The target is a DUF1818 domain-containing protein from Synechococcales.

Target sequence: MIQQEGPGWRLARDLRRNGFPFLIGGEFWAVELTEMEAKGLHALLIGLDQQHKLIRDQLMEEESITLELDQQEWWGCLEGTRDRWGLQVVLQGNGMQRRGLEGSWPPPAAQAFLAALRTVWD

Our starting nanobody, numbered sequentially along the chain: EVQLVESGGGLVRAGGSLRLSCAASLRNSTFSIYAVGWFRQDPGKEREFVAAISWDGSAISYPDSVKGRFTISKDNARNAVYLQMNNLKPEDTAVYYCAVLLKREDSSLIRSYWGQGTQVTVSS

In silico complex, binder last:
């Protein structure tokens, strides 16, 4: 079992949990994810970080940008400046059995959560 | 519509050089281009940032792992982006992808478009 948290974010992985081994959350919200949903979220957030790296060094210090990405059943958005940004994510329902959900992390919780997510499969 | 095709990969001995090219097709739409760049990926790992250049050429960035060895450039007349890779090491072995970051005129949000990748292999 892995459990990590900080101001405005939390992440847990417990393989003993039936079907939903992941918990993600912010300050006042939490949702459970399947392994595949968590892998999709990881890919989504890495992709948003990569988009930010492509443009980061040309932004003026106060300049804000809004980036989006679709990854499998996820949509995500990164908004902020060179060094401070937040994240918003949506798991899109498929009109069958998959539920939709939405989450967000303000800066600096967004960056801390992504850092934790990168290591949760250690 | 946005299409990117990488080329120039191959097998090279350590210490050697390669020049990657990325041909871009940006037709039938209006958009603002913000940046172009290169990433690389080993199987089973996340893509690693390699280089970026702003569309006007004024900002260029590299991670420490390639700084001083790799040079990104672009040729707007040819719709091309290049990555000159010198003093190659076995750890540079990866599939290399080019990417463009742009906003379509009918969207408020910016997103990336990626090529299919070209393999670079550096032998000892």
């Amino acid at each position: 079992m892995i459990q990590q948290e900080g101001p405005g974010w939390r992440l847990a992985r417990d393989l003993r949990r039936n079907g939903f081994p992941f918990l993600i959350g912010g300050e006042f919200w939490a949702v459970e994810l399947t392994e595949m949903e968590a892998k999709g979220l990881h890919a989504l957030l890495i992709g948003l970080d990569q988009q930010h790296k492509l443009i980061r060094d040309q932004l003026m210090e106060e300049e804000s940008i809004t980036l989006e990405l679709d990854q499998q059943e996820w949509w995500g958005c990164l908004e902020g400046t060179r060094d401070r940004w937040g994240l918003q994510v949506v798991l899109q329902g498929n009109g069958m059995q998959r539920r939709g959900l939405e989450g967000s992390w303000p800066p600096p919780a967004a960056q801390a959560f992504l850092a934790a997510l990168r290591t949760v499969w250690d | 519509e946005v299409q990117l095709v990488e080329s120039g990969g191959g097998l090279v001995r350590a210490g050697g050089s390669l020049r990657l090219s990325c041909a871009a097709s940006l037709r039938n739409s209006t958009f603002s281009i913000y940046a172009v760049g290169w990433f690389r990926q080993d199987p089973g790992k996340e893509r690693e940032f390699v280089a970026a250049i702003s569309w006007d050429g004024s900002a260029i960035s590299y991670p420490d792992s390639v700084k001083g060895r790799f040079t990104i450039s672009k040729d707007n007349a040819r719709n091309a982006v290049y990555l000159q890779m010198n003093n190659l090491k076995p750890e540079d072995t990866a599939v290399y992808y080019c990417a463009v970051l742009l906003k379509r005129e009918d969207s408020s949000l910016i997103r990336s478009y990626w090529g299919q990748g070209t393999q670079v292999t550096v032998s000892s």

Every structure and outcome here is computed, and none comes from a measurement.

## Variant 1: positions 109 and 111

We begin in the binder's CDR3 loop, with isoleucine in place of Leu109 and lysine in place of Arg111. Leu109 rests against target Thr66 and Glu68, while Arg111 forms salt bridges with target Glu68 and Asp70.

In this variant, the replacements are predicted to render the binder less sticky. The Thr66 contact and Asp70 bridge disappear, as does the backbone hydrogen bond from binder Ser112 to target Gln51, which together may explain the decline. The starting design remains the parent, our best so far.

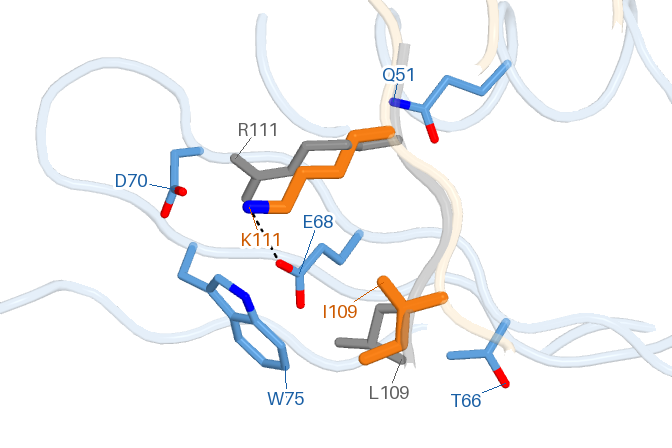
Lys111 and Ile109 (orange) replace the old side chains (gray) near target Thr66, Glu68 and Asp70 (blue). The close-ups each come from a single predicted structure, whose polar contacts are dashed; only those that persist from model to model count as bonds in the text.

## Variant 2: along the target's helix

Next come histidine in place of Tyr34, tyrosine in place of both Gly37 and Ser61, and serine in place of Leu101. The originals face a target helix: Tyr34 meets Ile55 and Gln58, Gly37 grazes Leu54, Ser61 hydrogen-bonds to Asp57, and Leu101 covers Gln51, Leu54 and Ile55.

Note the result: predicted binding goes down sharply. No reliable complex emerges, so lost hydrophobic cover is only a guess. We keep the parent.

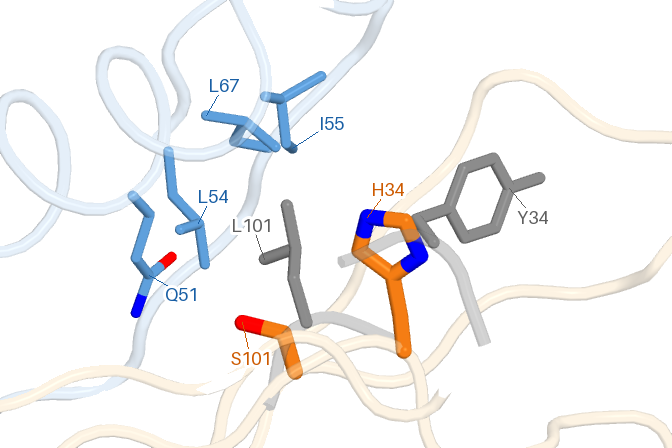
The Ser101 and His34 replacements, with target Gln51, Leu54 and Ile55.

## Variant 3: across CDR3

Now take leucine in place of Ala99, methionine in place of Leu109, histidine in place of Arg111 and valine in place of Ser112. Ala99 skims target Leu54, Leu109 and Arg111 meet the target's strand around Glu68, and Ser112 hydrogen-bonds to target Gln51.

Under these replacements, predicted affinity falls steeply, and we discard them. The binder has no dependable placement, though crowding at 99 or 112 is plausible.

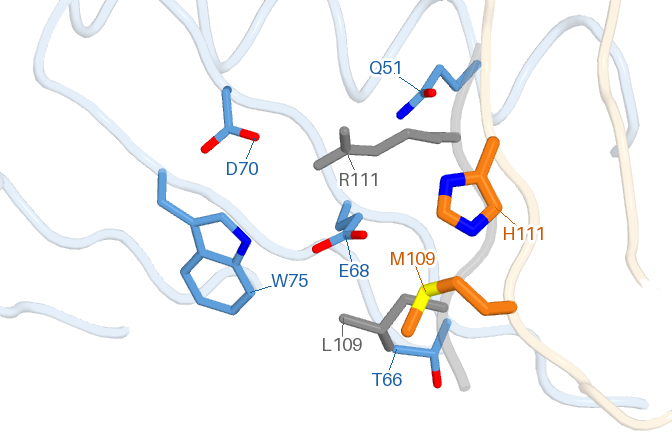
The Met109 and His111 replacements, overlaid on the parent's pose near target Thr66, Glu68 and Asp70.

## Variant 4: positions 36 and 109

Here we have methionine in place of Val36, which brushes target Leu54, and isoleucine in place of Leu109, beside target Thr66 and Glu68.

This pair is predicted to make the binder far less sticky, so the parent stays. Its position on the target becomes uncertain. Since variant 1 still docks with Ile109, suspicion falls on the longer methionine, although it is never tested alone.

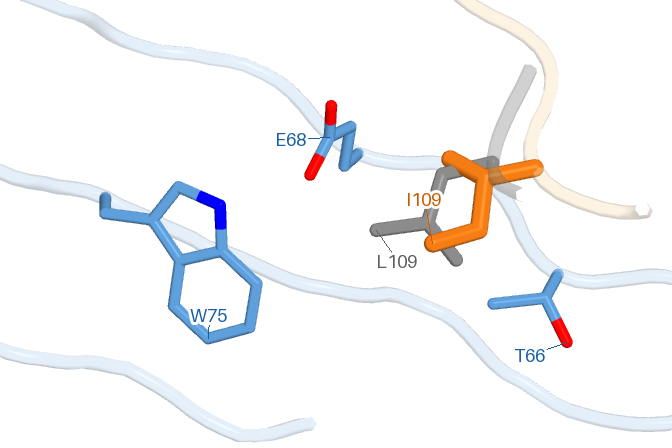
The Ile109 replacement, with target Thr66, Glu68 and Trp75.

## Variant 5: around target Leu54

Consider serine in place of Tyr34, aspartate in place of both Ala52 and Leu101, and isoleucine in place of Ser112. All the originals touch the target's helix, with Ala52 and Leu101 against its Leu54.

A note on this set: computed binding drops a long way, and nothing carries forward. We have no trustworthy structure, but burying negative charges against a hydrophobic surface is probably costly.

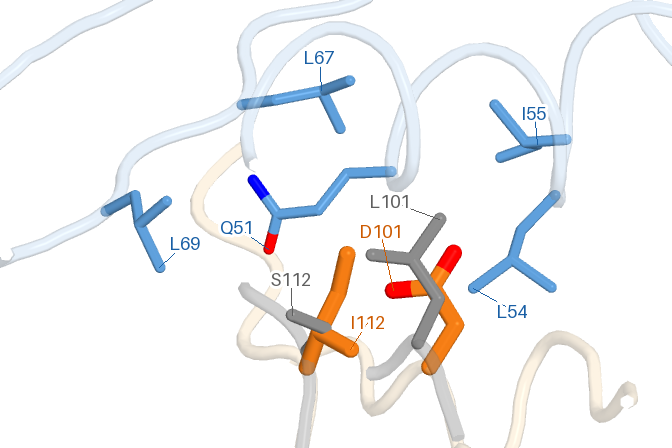
The Ile112 and Asp101 replacements, overlaid on the parent's pose near target Gln51, Leu54 and Ile55.

## Variant 6: one carbon at each site

We try isoleucine in place of Val36, alanine in place of Gly37, threonine in place of Ser107 and valine in place of Ile110. The first two originals lightly touch target Leu54, and Ser107 has no lasting partner. Ile110 nestles against target Ile65 and Leu67, pairing its backbone with that strand.

Under these replacements, expected affinity goes down heavily, and we keep the parent. Without a credible bound structure, contacts cannot tell us why.

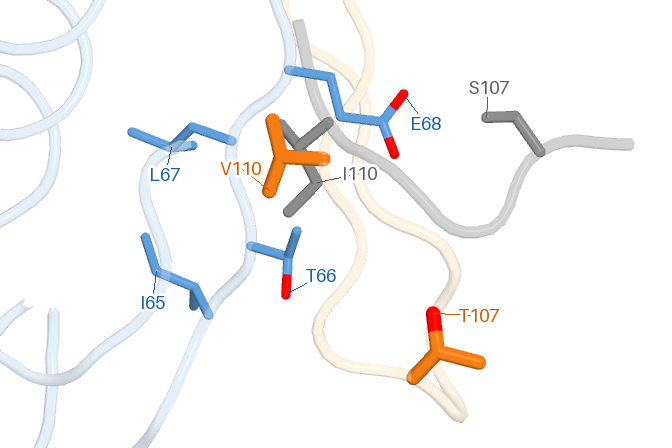
The Val110 and Thr107 replacements, with target Ile65 through Glu68.

## Variant 7: positions 109 and 112

Next is phenylalanine in place of Leu109, which lies on target Thr66 and Glu68, with leucine in place of Ser112, the partner of target Gln51.

In the prediction, these render the binder much less sticky, and both are dropped. Again the complex is unresolved. As in variants 3 and 5, position 112 has grown, hinting at limited room there.

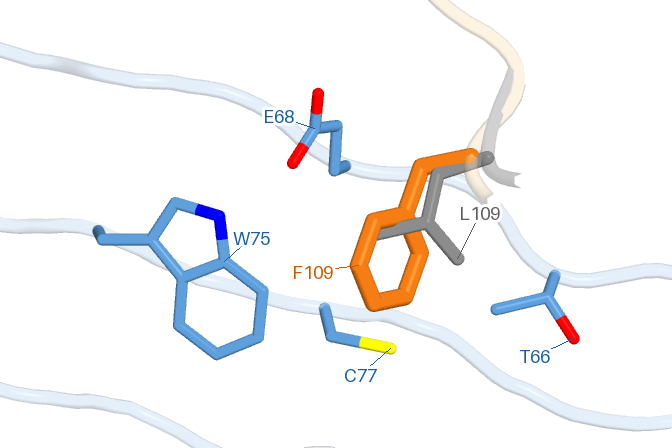
The Phe109 replacement, with target Thr66, Glu68, Trp75 and Cys77.

## Variant 8: CDR2 and CDR3

This variant has threonine in place of Ser54, histidine in place of both Ser107 and Arg111, and arginine in place of Leu109. Ser54 touches target Gln58, Ser107 makes no regular contact, Leu109 meets target Thr66 and Glu68, and Arg111 bridges to target Glu68 and Asp70.

Note what happens: modelled binding goes down greatly. Losing the charge at 111 may contribute, but there is no convincing placement to inspect. The parent stands.

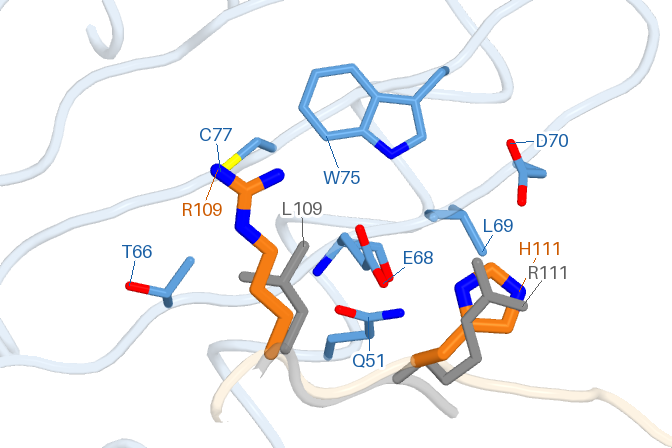
The Arg109 and His111 replacements, with target Thr66, Glu68 and Asp70.

## Variant 9: positions 108 and 112

Now we put glycine in place of both Ser108 and Ser112. Ser108 has no stable contact, while Ser112 hydrogen-bonds to target Gln51 through side chain and backbone.

Under the glycines, predicted affinity goes up substantially, and this becomes the parent. Gly112 now bonds backbone to backbone with target Glu68. Target Gln51 gains a hydrogen bond from the backbone of binder Tyr113 and a contact with binder Trp114. Glycine's small size and flexibility probably let CDR3 settle along the strand. The new contacts point to 112, though Gly108 may help.

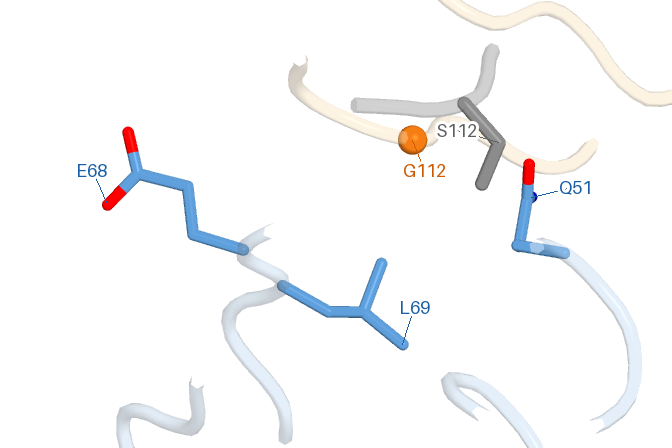
The Gly112 replacement, with target Gln51, Glu68 and Leu69.

## Variant 10: positions 59 and 110

We follow with lysine in place of Ala59, which touches target Gln58, and methionine in place of Ile110, which sits against target Ile65 and Leu67.

Here the replacements are predicted to leave the binder about as sticky as before, and neither is kept. Lys59 still meets Gln58. Met110 trades target Ile65 for Ile55 while retaining Leu67 and the backbone pairing, suggesting that another hydrophobic shape can serve.

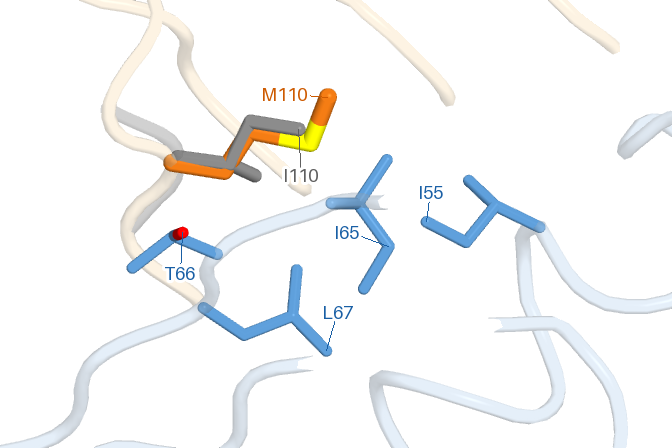
The Met110 replacement, with target Ile55, Ile65 and Leu67.

## Variant 11: revisiting 109 and 111

The glycine-bearing parent now receives isoleucine in place of Leu109 and lysine in place of Arg111. As before, Leu109 touches target Thr66 and Glu68, and Arg111 bridges to target Glu68 and Asp70.

Note the pair's effect this time: predicted binding goes up, giving us a new parent. Ile109 preserves the leucine's contacts, while Lys111 bridges to Asp70 and merely leans on Glu68. Why the reversal from variant 1? Perhaps the glycines change how the loop presents these side chains, although the contacts alone do not explain a gain.

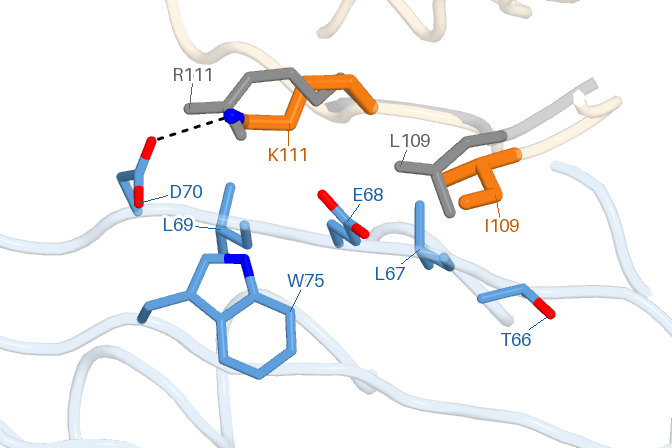
The Lys111 and Ile109 replacements, with target Thr66, Glu68 and Asp70.

## Variant 12: positions 28 and 60

Next, threonine goes in place of both Asn28 and Ile60, neither of which consistently touches the target.

Under this pair, computed affinity holds about steady, and the parent stays. Binder Trp114 picks up target Leu69, but neither threonine finds a partner, which probably accounts for the flat result.

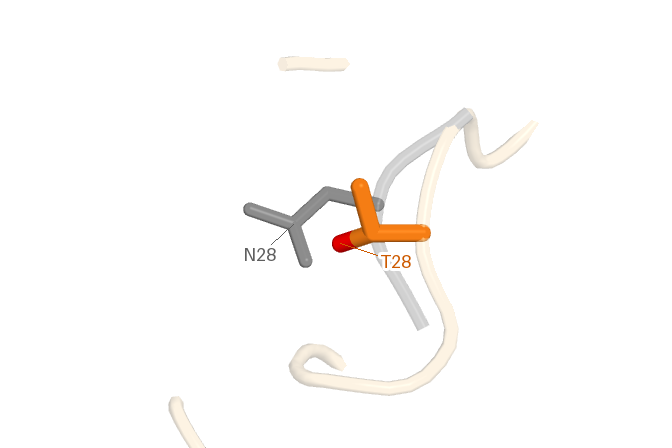
The Thr28 replacement, with no target residue near enough to draw.

## Variant 13: positions 101 and 112

Consider tyrosine in place of Leu101 and valine in place of Gly112. The leucine covers target Gln51, Leu54 and Ile55, and the glycine pairs with the backbone of target Glu68.

In this variant, the binder is predicted to become far less sticky, so we retain the parent. Tyr101 keeps the helix contacts and adds a hydrogen bond, but Val112 presses on Gln51 and loses the backbone pairing. Framework contacts with target Gln50 and Arg118 also go. Bulk at 112 is again a likely cause, though the tyrosine may share the blame.

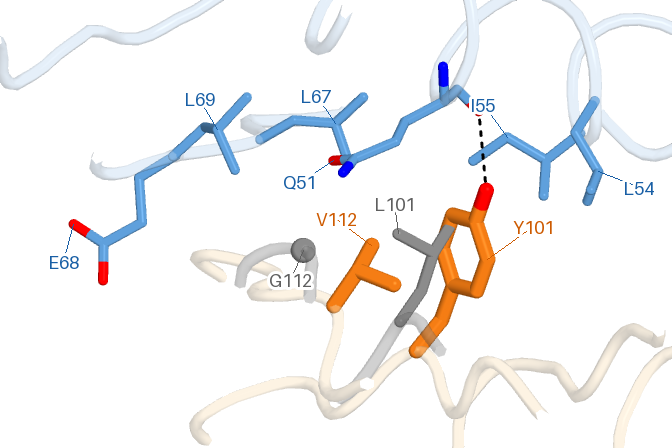
The Tyr101 and Val112 replacements, with target Gln51, Leu54, Ile55 and Glu68.

## Variant 14: at the interface's edge

Now come alanine in place of Ser54, serine in place of Ala59, arginine in place of Lys103 and asparagine in place of Gly108. In this parent, the first two only graze target Gln58, and the others lack steady partners.

A note on these four: expected binding goes up, and all carry forward. Arg103 forms a salt bridge with target Glu63. Asn108 hydrogen-bonds to the backbone of target Ser64 and pairs its own backbone with target Thr66. Ala54 settles against Gln58, while Ser59 makes no lasting contact. Extending the interface plausibly outweighs the losses, which include binder Leu101 leaving target Leu54 and binder Ile109 leaving Thr66. We cannot credit any single replacement.

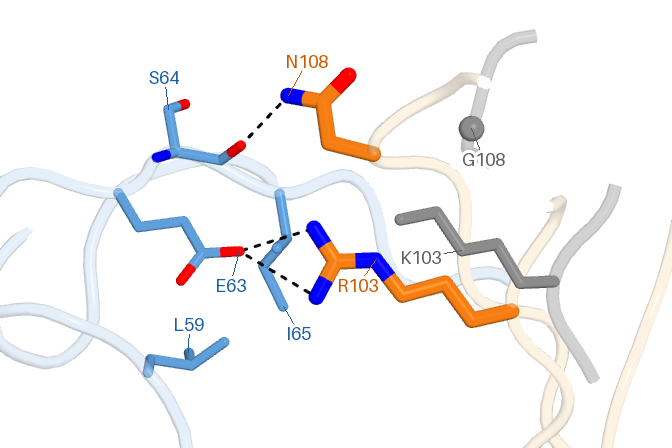
The Asn108 and Arg103 replacements, with target Glu63, Ser64 and Ile65.

## Variant 15: positions 110 and 113

Here lysine goes in place of both Ile110 and Tyr113. Ile110 lies against target Ile65 and Leu67, and the Tyr113 backbone bonds to target Gln51.

Under the lysines, predicted affinity goes down, and we drop them. Those local contacts survive, but amid other shifts, binder Phe39 and Phe49 lose target Leu54. A charge at 110, beside hydrophobic residues, may be the burden.

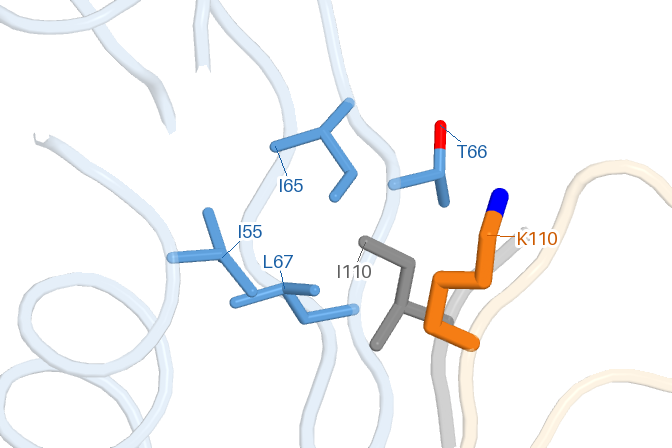
The Lys110 replacement, with target Ile55, Ile65 and Leu67.

## What the predictions favor

Our best design is variant 14, predicted to bind far better than the start. It carries Ala54, Ser59, Arg103, Asn108, Ile109, Lys111 and Gly112.

Its sequence: EVQLVESGGGLVRAGGSLRLSCAASLRNSTFSIYAVGWFRQDPGKEREFVAAIAWDGSSISYPDSVKGRFTISKDNARNAVYLQMNNLKPEDTAVYYCAVLLRREDSNIIKGYWGQGTQVTVSS

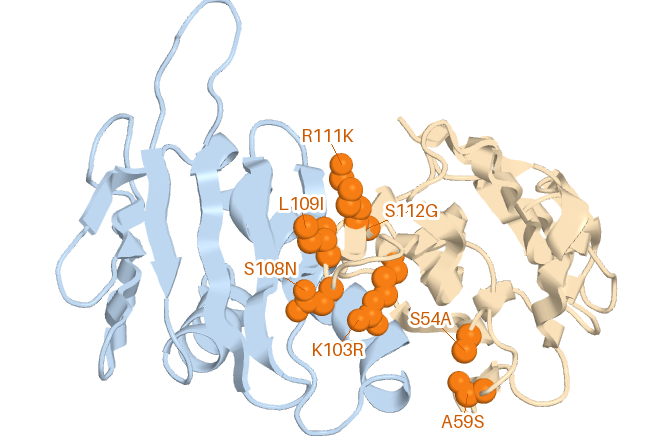
The whole final complex, with the target pale blue, the binder pale orange and side chains that differ from the start as orange spheres.

The predictions favor a CDR3 whose backbone pairs with the target's strand at Thr66 and Glu68, through binder positions 108, 110 and 112. That suggests glycine at 112, hydrophobic isoleucine or methionine at 110, and asparagine at 108, with Arg103 reaching target Glu63. Preferences at 109 and 111 depend on the surrounding loop.

They also favor hydrophobic cover for the target's helix around Leu54 and Ile55, supplied by binder Tyr34, Phe39, Phe49 and Leu101. Nearby, binder Trp114 rests on target Gln51 and Leu69, and binder Glu46 bridges to target Arg118.

The things to avoid appear to be bulk at binder position 112, larger residues at 36 and 37, and charges at 52, 101 or 110. Each warning comes from replacements made together, so each remains an inference.